# Fitting a nanobody to a YdhG-like protein

How can a binder grip a surface where a few nonpolar side chains lie among many charged and polar ones? This site on a bacterial YdhG-like domain-containing protein mixes phenylalanine and methionine with lysines, aspartates and glutamines, spread over helices and loops.

Target sequence: MKESAYKEVQVFIEKLGNTDSVKHQIIEASRRLVFENYPNAAERMMYGGILFSLEEDFGGVFAYKNHVSFEFSIGYQFNDPEKLLEGNGKYRRHVKIRCLDEVKTKKLDFFVKQAQMDDQ

Starting nanobody: QLQLVESGGGLVQAGGSMRLSCAASRNIANDLIGWHRQAPGKQRELVAKIVGRRTKYADSVKGRFTISRDNTKNTVYLQMNSLKVEDTAVYYCAAHSVETLEWYWGQGTQVTVSS

Computed backbone of the complex, before any changes:
């Protein structure tokens, strides 16, 4: 994955790479999926994680003690036939990812592709 | 395994309309389906996508193109109106399967818009 153009994000990624290799791999895979789908997306540090935006924030990736969460601002609208999305709020949903393989098995790319749609 | 077959391309005058169809070999109601295009010398770009009832269009085609589907026929359509010479490209139907996470692509159909 390429370095972040945003210094605070790059510092966070480098620190995580020195302290937790598994979470680092998950966050880098998540960033790769976001920028492959949305090359013009911006990223910034917010709430202890990386927040992604285009015109508005649409999601973020957060390292917690035992997992990485990828949150989607409007995840309640997503097509989720396997019921993989979690969350108790009205709008936000997330997936919890505990190892690199779960980036695939939790269908992160499928949900990332749904994060930017015209009719909300 | 999923096969996608595009049809409906051809030659059309600027300002005209054309409808592309993409027939799938299985039910695709839960998959993310998109139309992509590649003009000579350019990278392939997303034109429109649909998942469930939600759609997204490239800025260059908004208001002119409409993606739709008929799940009873396992078919996705791209209605293209007010065509411009710049819309000339090979148009590909693509599906991102929710089950396999693989991409499946059709062979493409040529759309040529003459001035």
């Amino acid at each position: 994955m390429k370095e972040s153009a945003y210094k605070e994000v790059q510092v966070f990624i480098e620190k995580l790479g020195n302290t937790d290799s598994v979470k680092h791999q998950i966050i880098e895979a998540s960033r790769r999926l976001v920028f492959e789908n949305y090359p013009n997306a911006a990223e910034r540090m917010m709430y202890g994680g990386i927040l992604f935006s285009l015109e508005e924030d649409f999601g973020g990736v957060f390292a917690y003690k035992n997992h990485v969460s990828f949150e989607f601002s409007i995840g309640y609208q997503f097509n989720d036939p396997e019921k993989l999305l979690e969350g108790n709020g009205k709008y936000r949903r997330h997936v919890k990812i505990r190892c690199l393989d779960e980036v695939k098995t939790k269908k992160l790319d499928f949900f990332v592709k749904q994060a930017q749609m015209d009719d909300q | 395994q999923l096969q996608l077959v595009e049809s409906g391309g051809g030659l059309v005058q600027a300002g005209g309309s054309m409808r592309l169809s993409c027939a799938a070999s299985r039910n695709i109601a839960n998959d993310l389906i998109g139309w992509h295009r590649q003009a000579p010398g350019k990278q392939r770009e997303l034109v429109a996508k649909i998942v469930g009832r939600r759609t997204k269009y490239a800025d260059s085609v908004k208001g002119r193109f409409t993606i739709s589907r008929d799940n009873t026929k396992n078919t996705v359509y791209l209605q293209m109106n007010s065509l411009k010479v710049e819309d000339t490209a090979v148009y590909y139907c693509a599906a991102h399967s929710v089950e396999t996470l693989e991409w499946y692509w059709g062979q493409g159909t040529q759309v040529t818009v003459s001035s």

Residues are numbered sequentially along each chain, not by an antibody scheme. At the start, the binder's CDR1 loop meets target N79, P81 and K113, CDR2 lies against the region around target F78 and M117, and CDR3 covers target K104, K107, F110 and K113.

All structures and outcomes here are computed predictions, not measurements. Each design makes one substitution in the current lead, the best binder so far.

## K56→L

Problem: What happens when lysine 56 in the starting binder's CDR2 becomes leucine?

Solution: K56→L is predicted to improve binding, and this design becomes the current lead. The lysine lies against target M117 and forms a salt bridge with target D118, whereas leucine keeps only the M117 contact. Binder Y57 and K62 also lose their bonds to target D118, and binder E99 its bond to target K107. In exchange, binder R53 gains a backbone hydrogen bond with target Q120, and binder R54 bonds to target Q77 and the M117 backbone. A nonpolar neighbor may suit the methionine and let CDR2 settle differently.

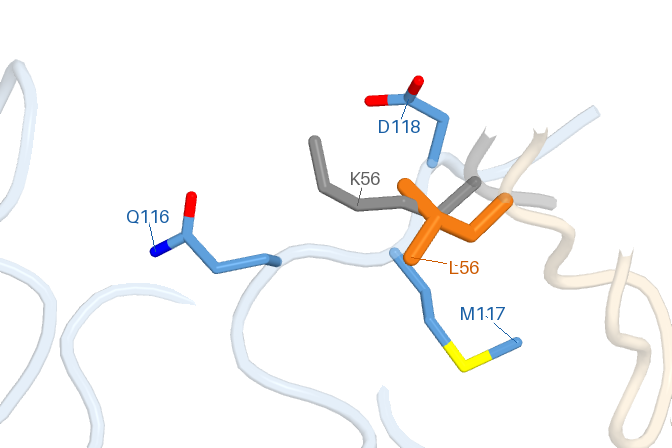
K56→L, with the old side chain gray, the new one orange, and target Q116, M117 and D118 blue. Only one of the repeated predictions is pictured each time, with dashes for its possible hydrogen bonds; the text goes by what most predictions agree on, which may be fewer bonds.

## L101→F

Problem: How does phenylalanine fare in place of the binder's CDR3 leucine 101?

Solution: L101→F gives a far poorer predicted binder. Leucine rests against target K104 and K107, but with phenylalanine the binder cannot be placed reliably. The rigid ring may fit these lysines less well.

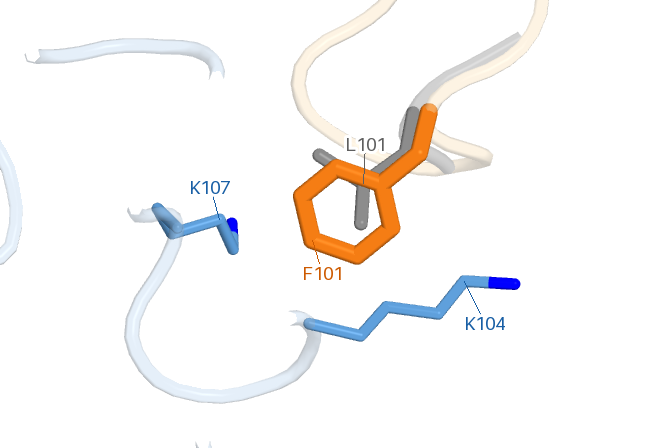
L101→F beside target K104 and K107.

## V51→I

Problem: What follows from adding a carbon to the binder's CDR2 valine 51?

Solution: V51→I is predicted to be harmless but no real help, so valine stays. Both side chains touch target N79, F110, Q114 and M117, suggesting that valine already covers this patch. Binder L32 gains contact with target M117, while binder R54 trades a hydrogen bond to target Q77 for one to Q114.

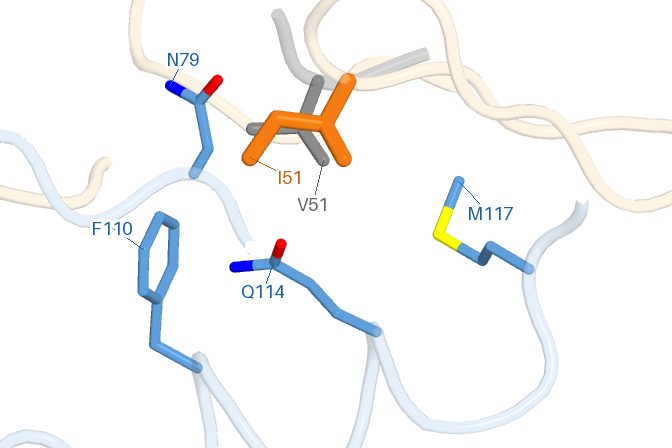
V51→I among target N79, F110, Q114 and M117.

## L32→D

Problem: What does an acid do in place of the binder's CDR1 leucine 32?

Solution: L32→D is strongly disfavored by the calculation. Leucine lies against target K113, and the aspartate design has no dependable binding mode. An acid might seem a natural partner for lysine, but much of lysine is hydrocarbon, and that is probably what this position meets.

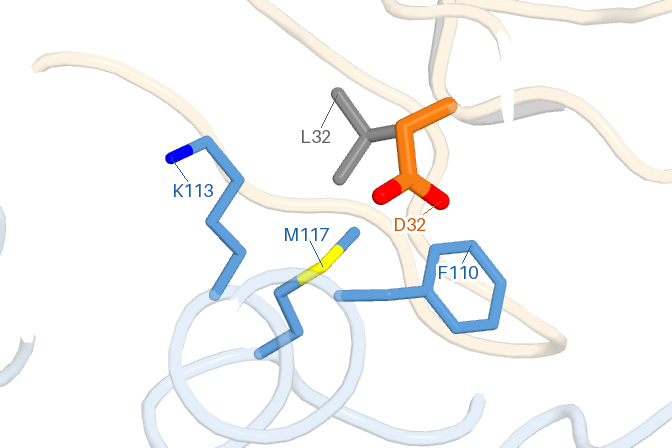
L32→D, overlaid on the earlier pose, with target F110, K113 and M117.

## L101→W

Problem: How does tryptophan compare with leucine at binder position 101 in CDR3?

Solution: L101→W is inferior by the score. Tryptophan keeps target K107, leaves K104, and reaches F110 and E82, hydrogen bonding to the latter. Meanwhile, binder V51 loses contact with target F110, and hydrogen bonds from binder V98 to target K107 and binder R54 to target Q77 disappear. The ring's new contacts seem to come at the expense of the existing fit.

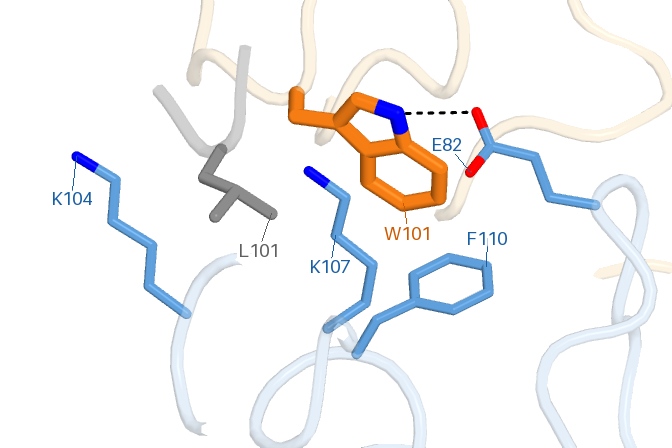
L101→W with target E82, K104, K107 and F110.

## L56→V

Problem: What is the effect of shortening the binder's CDR2 leucine 56 to valine?

Solution: L56→V is predicted to impair binding. Both residues touch target M117 and nothing else changes, so the contacts do not explain the difference.

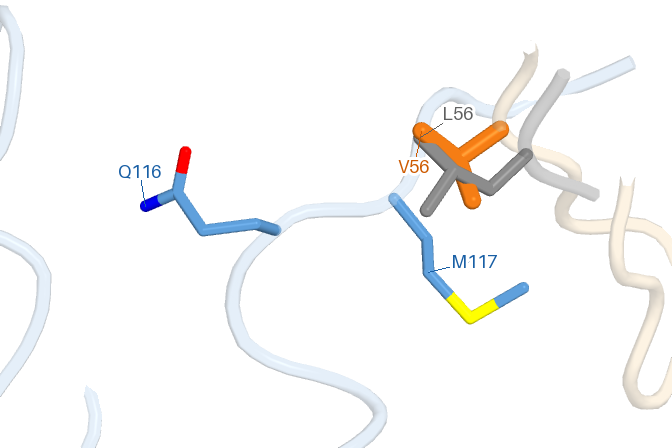
L56→V near target Q116 and M117.

## R54→N

Problem: How does the binder respond when CDR2 arginine 54 becomes a short, neutral asparagine?

Solution: R54→N is predicted to be very harmful. Arginine lies along target Q77, F78, M117 and D118, hydrogen bonding to Q77 and the backbones of Q114 and M117. Asparagine bonds to the target's Q77 backbone and touches M117 and Q120, but no longer reaches F78. Binder R53 also loses its backbone bond with target Q120. New polar links elsewhere, to target D109 and D118, apparently cannot make up for this.

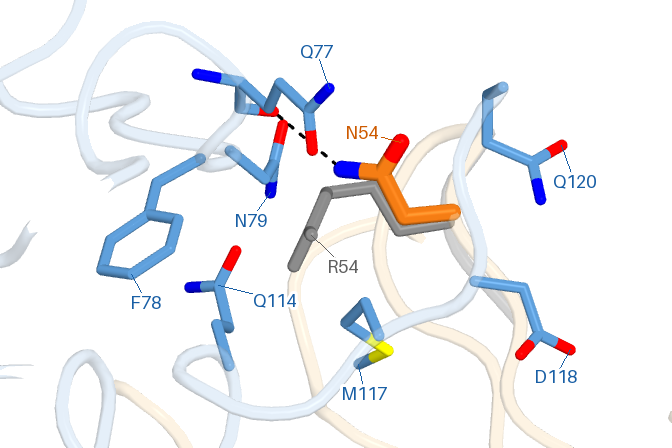
R54→N with target Q77, F78, Q114, M117 and Q120.

## R54→L

Problem: What if the same arginine becomes leucine?

Solution: R54→L is favored by the calculation and joins K56→L in the current lead. Leucine gives up arginine's hydrogen bonds but nestles among target Q77, F78, Q114, M117, D118 and D119. The backbone of binder E99 also regains its bond to target K107. Nonpolar packing near target F78 and M117 appears to matter more here than positive charge.

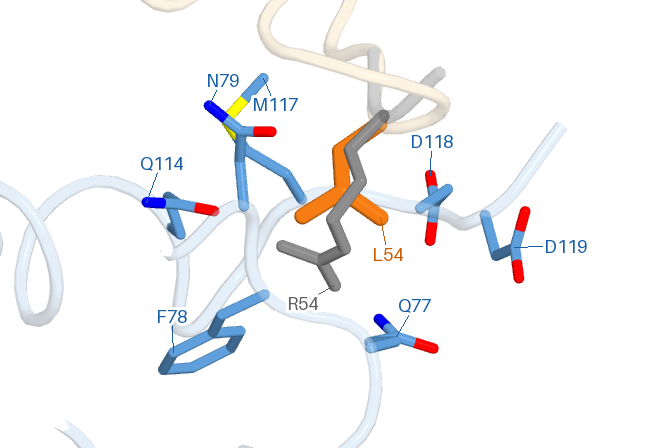
R54→L with target Q77, F78, Q114, M117, D118 and D119.

## R53→Y

Problem: What does tyrosine do in place of the binder's CDR2 arginine 53?

Solution: R53→Y makes a much poorer predicted binder. Arginine forms a salt bridge with target D119 and pairs its backbone with that of target Q120. The tyrosine design yields no trustworthy complex, so the cause is uncertain, though the ring may disturb that backbone pairing.

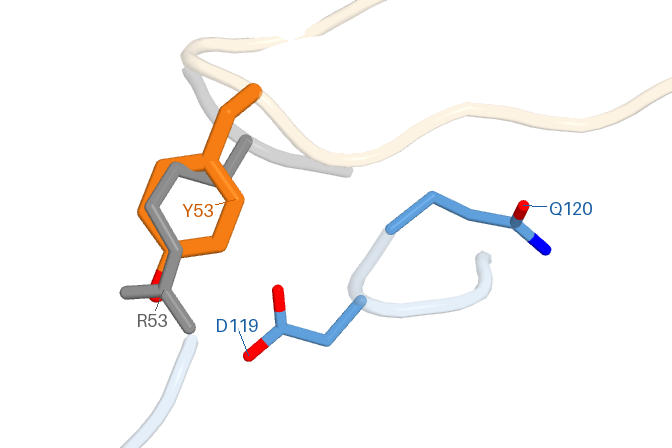
R53→Y, overlaid on the earlier pose, with target D119 and Q120.

## R53→N

Problem: How does asparagine fare at that same position?

Solution: R53→N is about level by the score, and the current lead keeps arginine. The salt bridge to target D119 goes, but the backbone bond with target Q120 survives. This suggests that the charge is dispensable while the backbones stay paired.

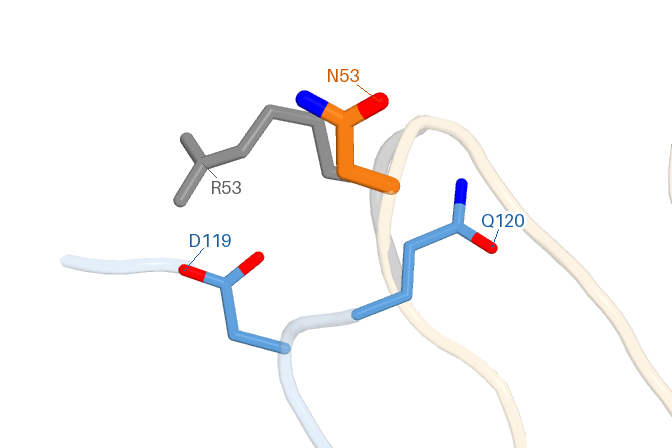
R53→N beside target D119 and Q120.

## L54→I

Problem: What happens when the binder's CDR2 leucine 54 becomes its isomer, isoleucine?

Solution: L54→I is predicted to impair binding severely. Both touch target Q77, F78, Q114, M117, D118 and D119, so the contacts offer no explanation. Isoleucine branches closer to the backbone, which might strain the loop.

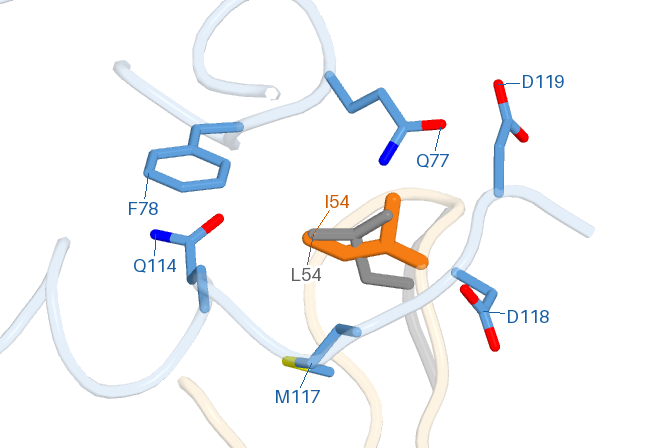
L54→I among target Q77, F78, Q114, M117, D118 and D119.

## R53→L

Problem: How does leucine compare with arginine at binder position 53 in CDR2?

Solution: R53→L is far inferior by the score. Leucine only grazes target Q120, losing both the backbone bond there and the salt bridge to target D119. Neighboring binder L54 loses contact with target Q114, D118 and D119. Although other binder residues gain bonds to target D118 and Q120, the result suggests that position 53 helps hold its neighbor in place.

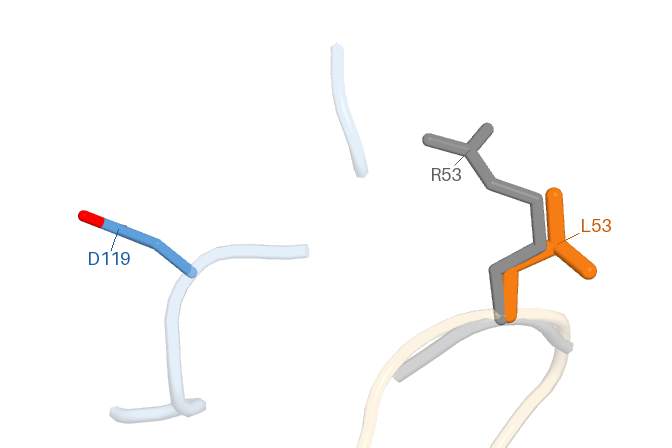
R53→L near target D119.

## K49→F

Problem: What follows when the binder's CDR2 lysine 49 becomes phenylalanine?

Solution: The calculation strongly disfavors K49→F. Lysine donates a hydrogen bond to the backbone of target K113 and lies against target M117. Phenylalanine finds no lasting contact, and the binder shifts, separating its L54 from target D118 and breaking its E99 bond to target K107. The lysine's hydrogen bond, which a phenyl ring cannot supply, probably helps orient the binder.

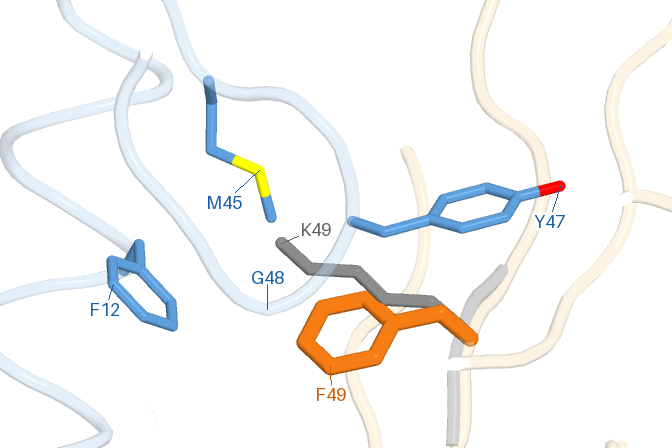
K49→F, with the old binder overlaid on the new pose, and target F12, M45, Y47 and G48.

## H96→R

Problem: What does arginine do in place of the binder's CDR3 histidine 96?

Solution: H96→R is predicted to be highly harmful. Histidine rests against target K113, while the arginine design finds no convincing placement. A long, positive side chain may be repelled by that lysine, even with target D109 nearby.

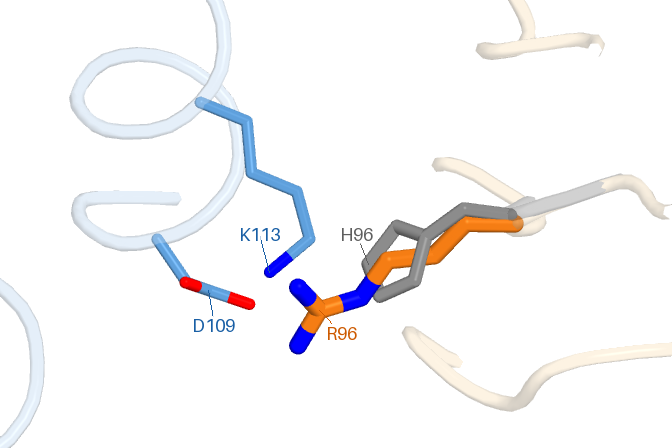
H96→R, overlaid on the earlier pose, with target D109 and K113.

## L101→P

Problem: How does the binder respond to proline at CDR3 position 101?

Solution: L101→P is a far poorer predicted binder, with no reliable docking arrangement. Proline restricts the backbone and lacks leucine's reach, so it may both distort the loop and forfeit the contact with target K104 and K107.

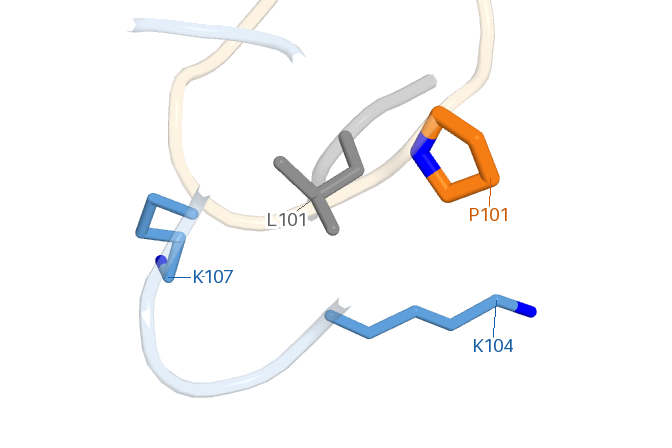
L101→P, overlaid on the earlier pose, with target K104 and K107.

## N30→L

Problem: What happens when the binder's CDR1 asparagine 30 becomes a similarly sized leucine?

Solution: N30→L is heavily disfavored by the calculation. Asparagine sits against target P81, and its backbone bonds to target N79. Leucine loses that bond and merely brushes target P81 and F110, while binder E99 loses its bond to target K107. Asparagine may support a loop shape that leucine does not.

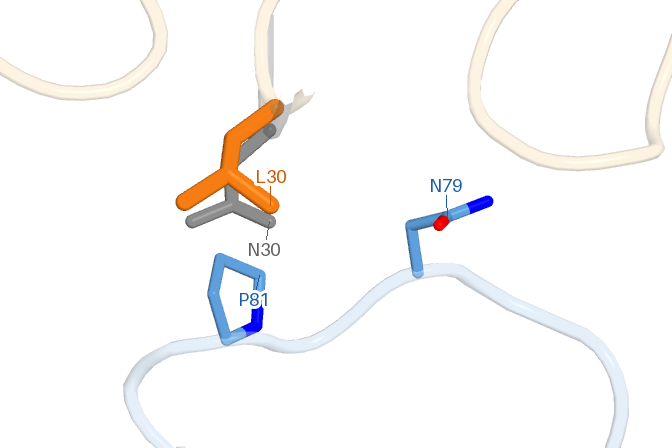
N30→L beside target N79 and P81.

## L101→Y

Problem: What is the effect of tyrosine at binder position 101 in CDR3?

Solution: L101→Y is predicted to impair binding greatly. Tyrosine keeps leucine's contacts with target K104 and K107 and adds hydrogen bonds to the target backbone at K107 and L108, while binder E99 loses its bond to target K107. These changes hardly explain so large a drop. Nor does size alone, since the larger tryptophan costs less in an earlier lead.

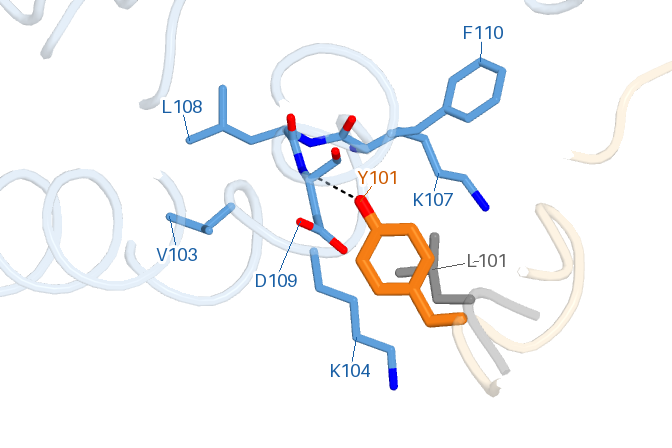
L101→Y with target K104, K107 and L108.

## H96→F

Problem: How does phenylalanine fare in place of the binder's CDR3 histidine 96?

Solution: H96→F gives a far better predicted binder and becomes the current lead. Histidine touches only target K113 in the preceding lead, whereas phenylalanine spans target D109, F110 and K113. Its uncharged ring probably suits both the aromatic F110 and the hydrocarbon stem of K113, without the repulsion that arginine may bring.

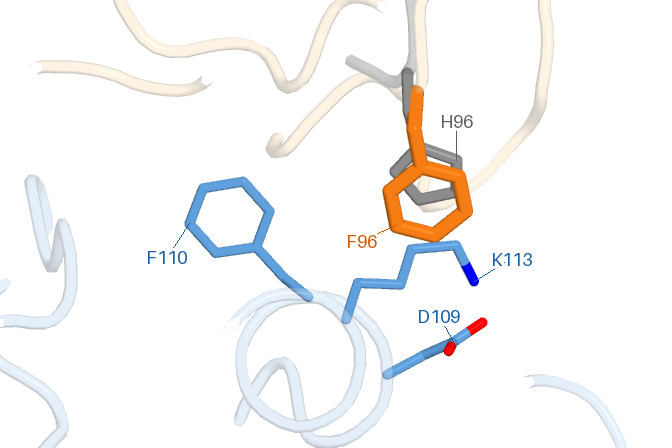
H96→F with target D109, F110 and K113.

## What this target wants from a binder

The best design carries K56→L, R54→L and H96→F. It is a far better predicted binder than the start, and its interface is modelled with confidence.

Final sequence: QLQLVESGGGLVQAGGSMRLSCAASRNIANDLIGWHRQAPGKQRELVAKIVGRLTLYADSVKGRFTISRDNTKNTVYLQMNSLKVEDTAVYYCAAFSVETLEWYWGQGTQVTVSS

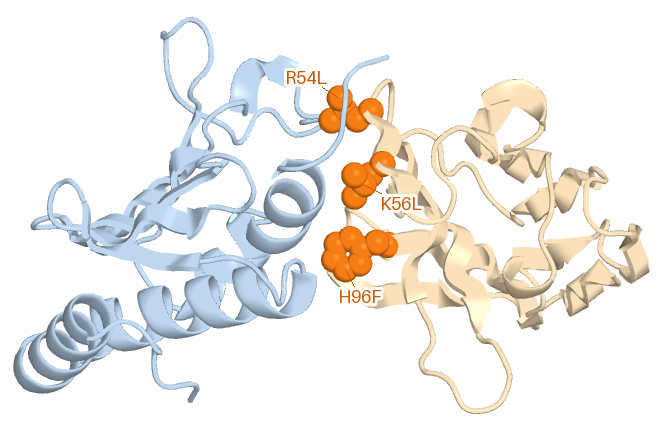
The final complex, with the target pale blue, the binder pale orange, and the side chains from K56→L, R54→L and H96→F as orange spheres.

The predictions favor well-shaped nonpolar side chains over the target's F78, F110, M117 and lysine stems. On the binder, that means phenylalanine at 96, leucine at 32, 54, 56 and 101, and valine or isoleucine at 51.

They also favor keeping hydrogen bonds that involve the backbone: binder K49 to target K113, binder T55 to target D118, and binder V98 and E99 to target K107. At binder position 53, either arginine or asparagine preserves the pairing with target Q120. At binder position 30, beside target P81, asparagine is preferred to leucine. The salt bridges to target D118 and D119 appear expendable.

The predictions disfavor aspartate at binder position 32 and arginine at 96, both beside target K113. In the binder they also disfavor asparagine or isoleucine at 54, valine at 56, aromatic rings or proline at 101, phenylalanine at 49, and leucine or tyrosine at 53. Added nonpolar surface is predicted to help only where its shape fits.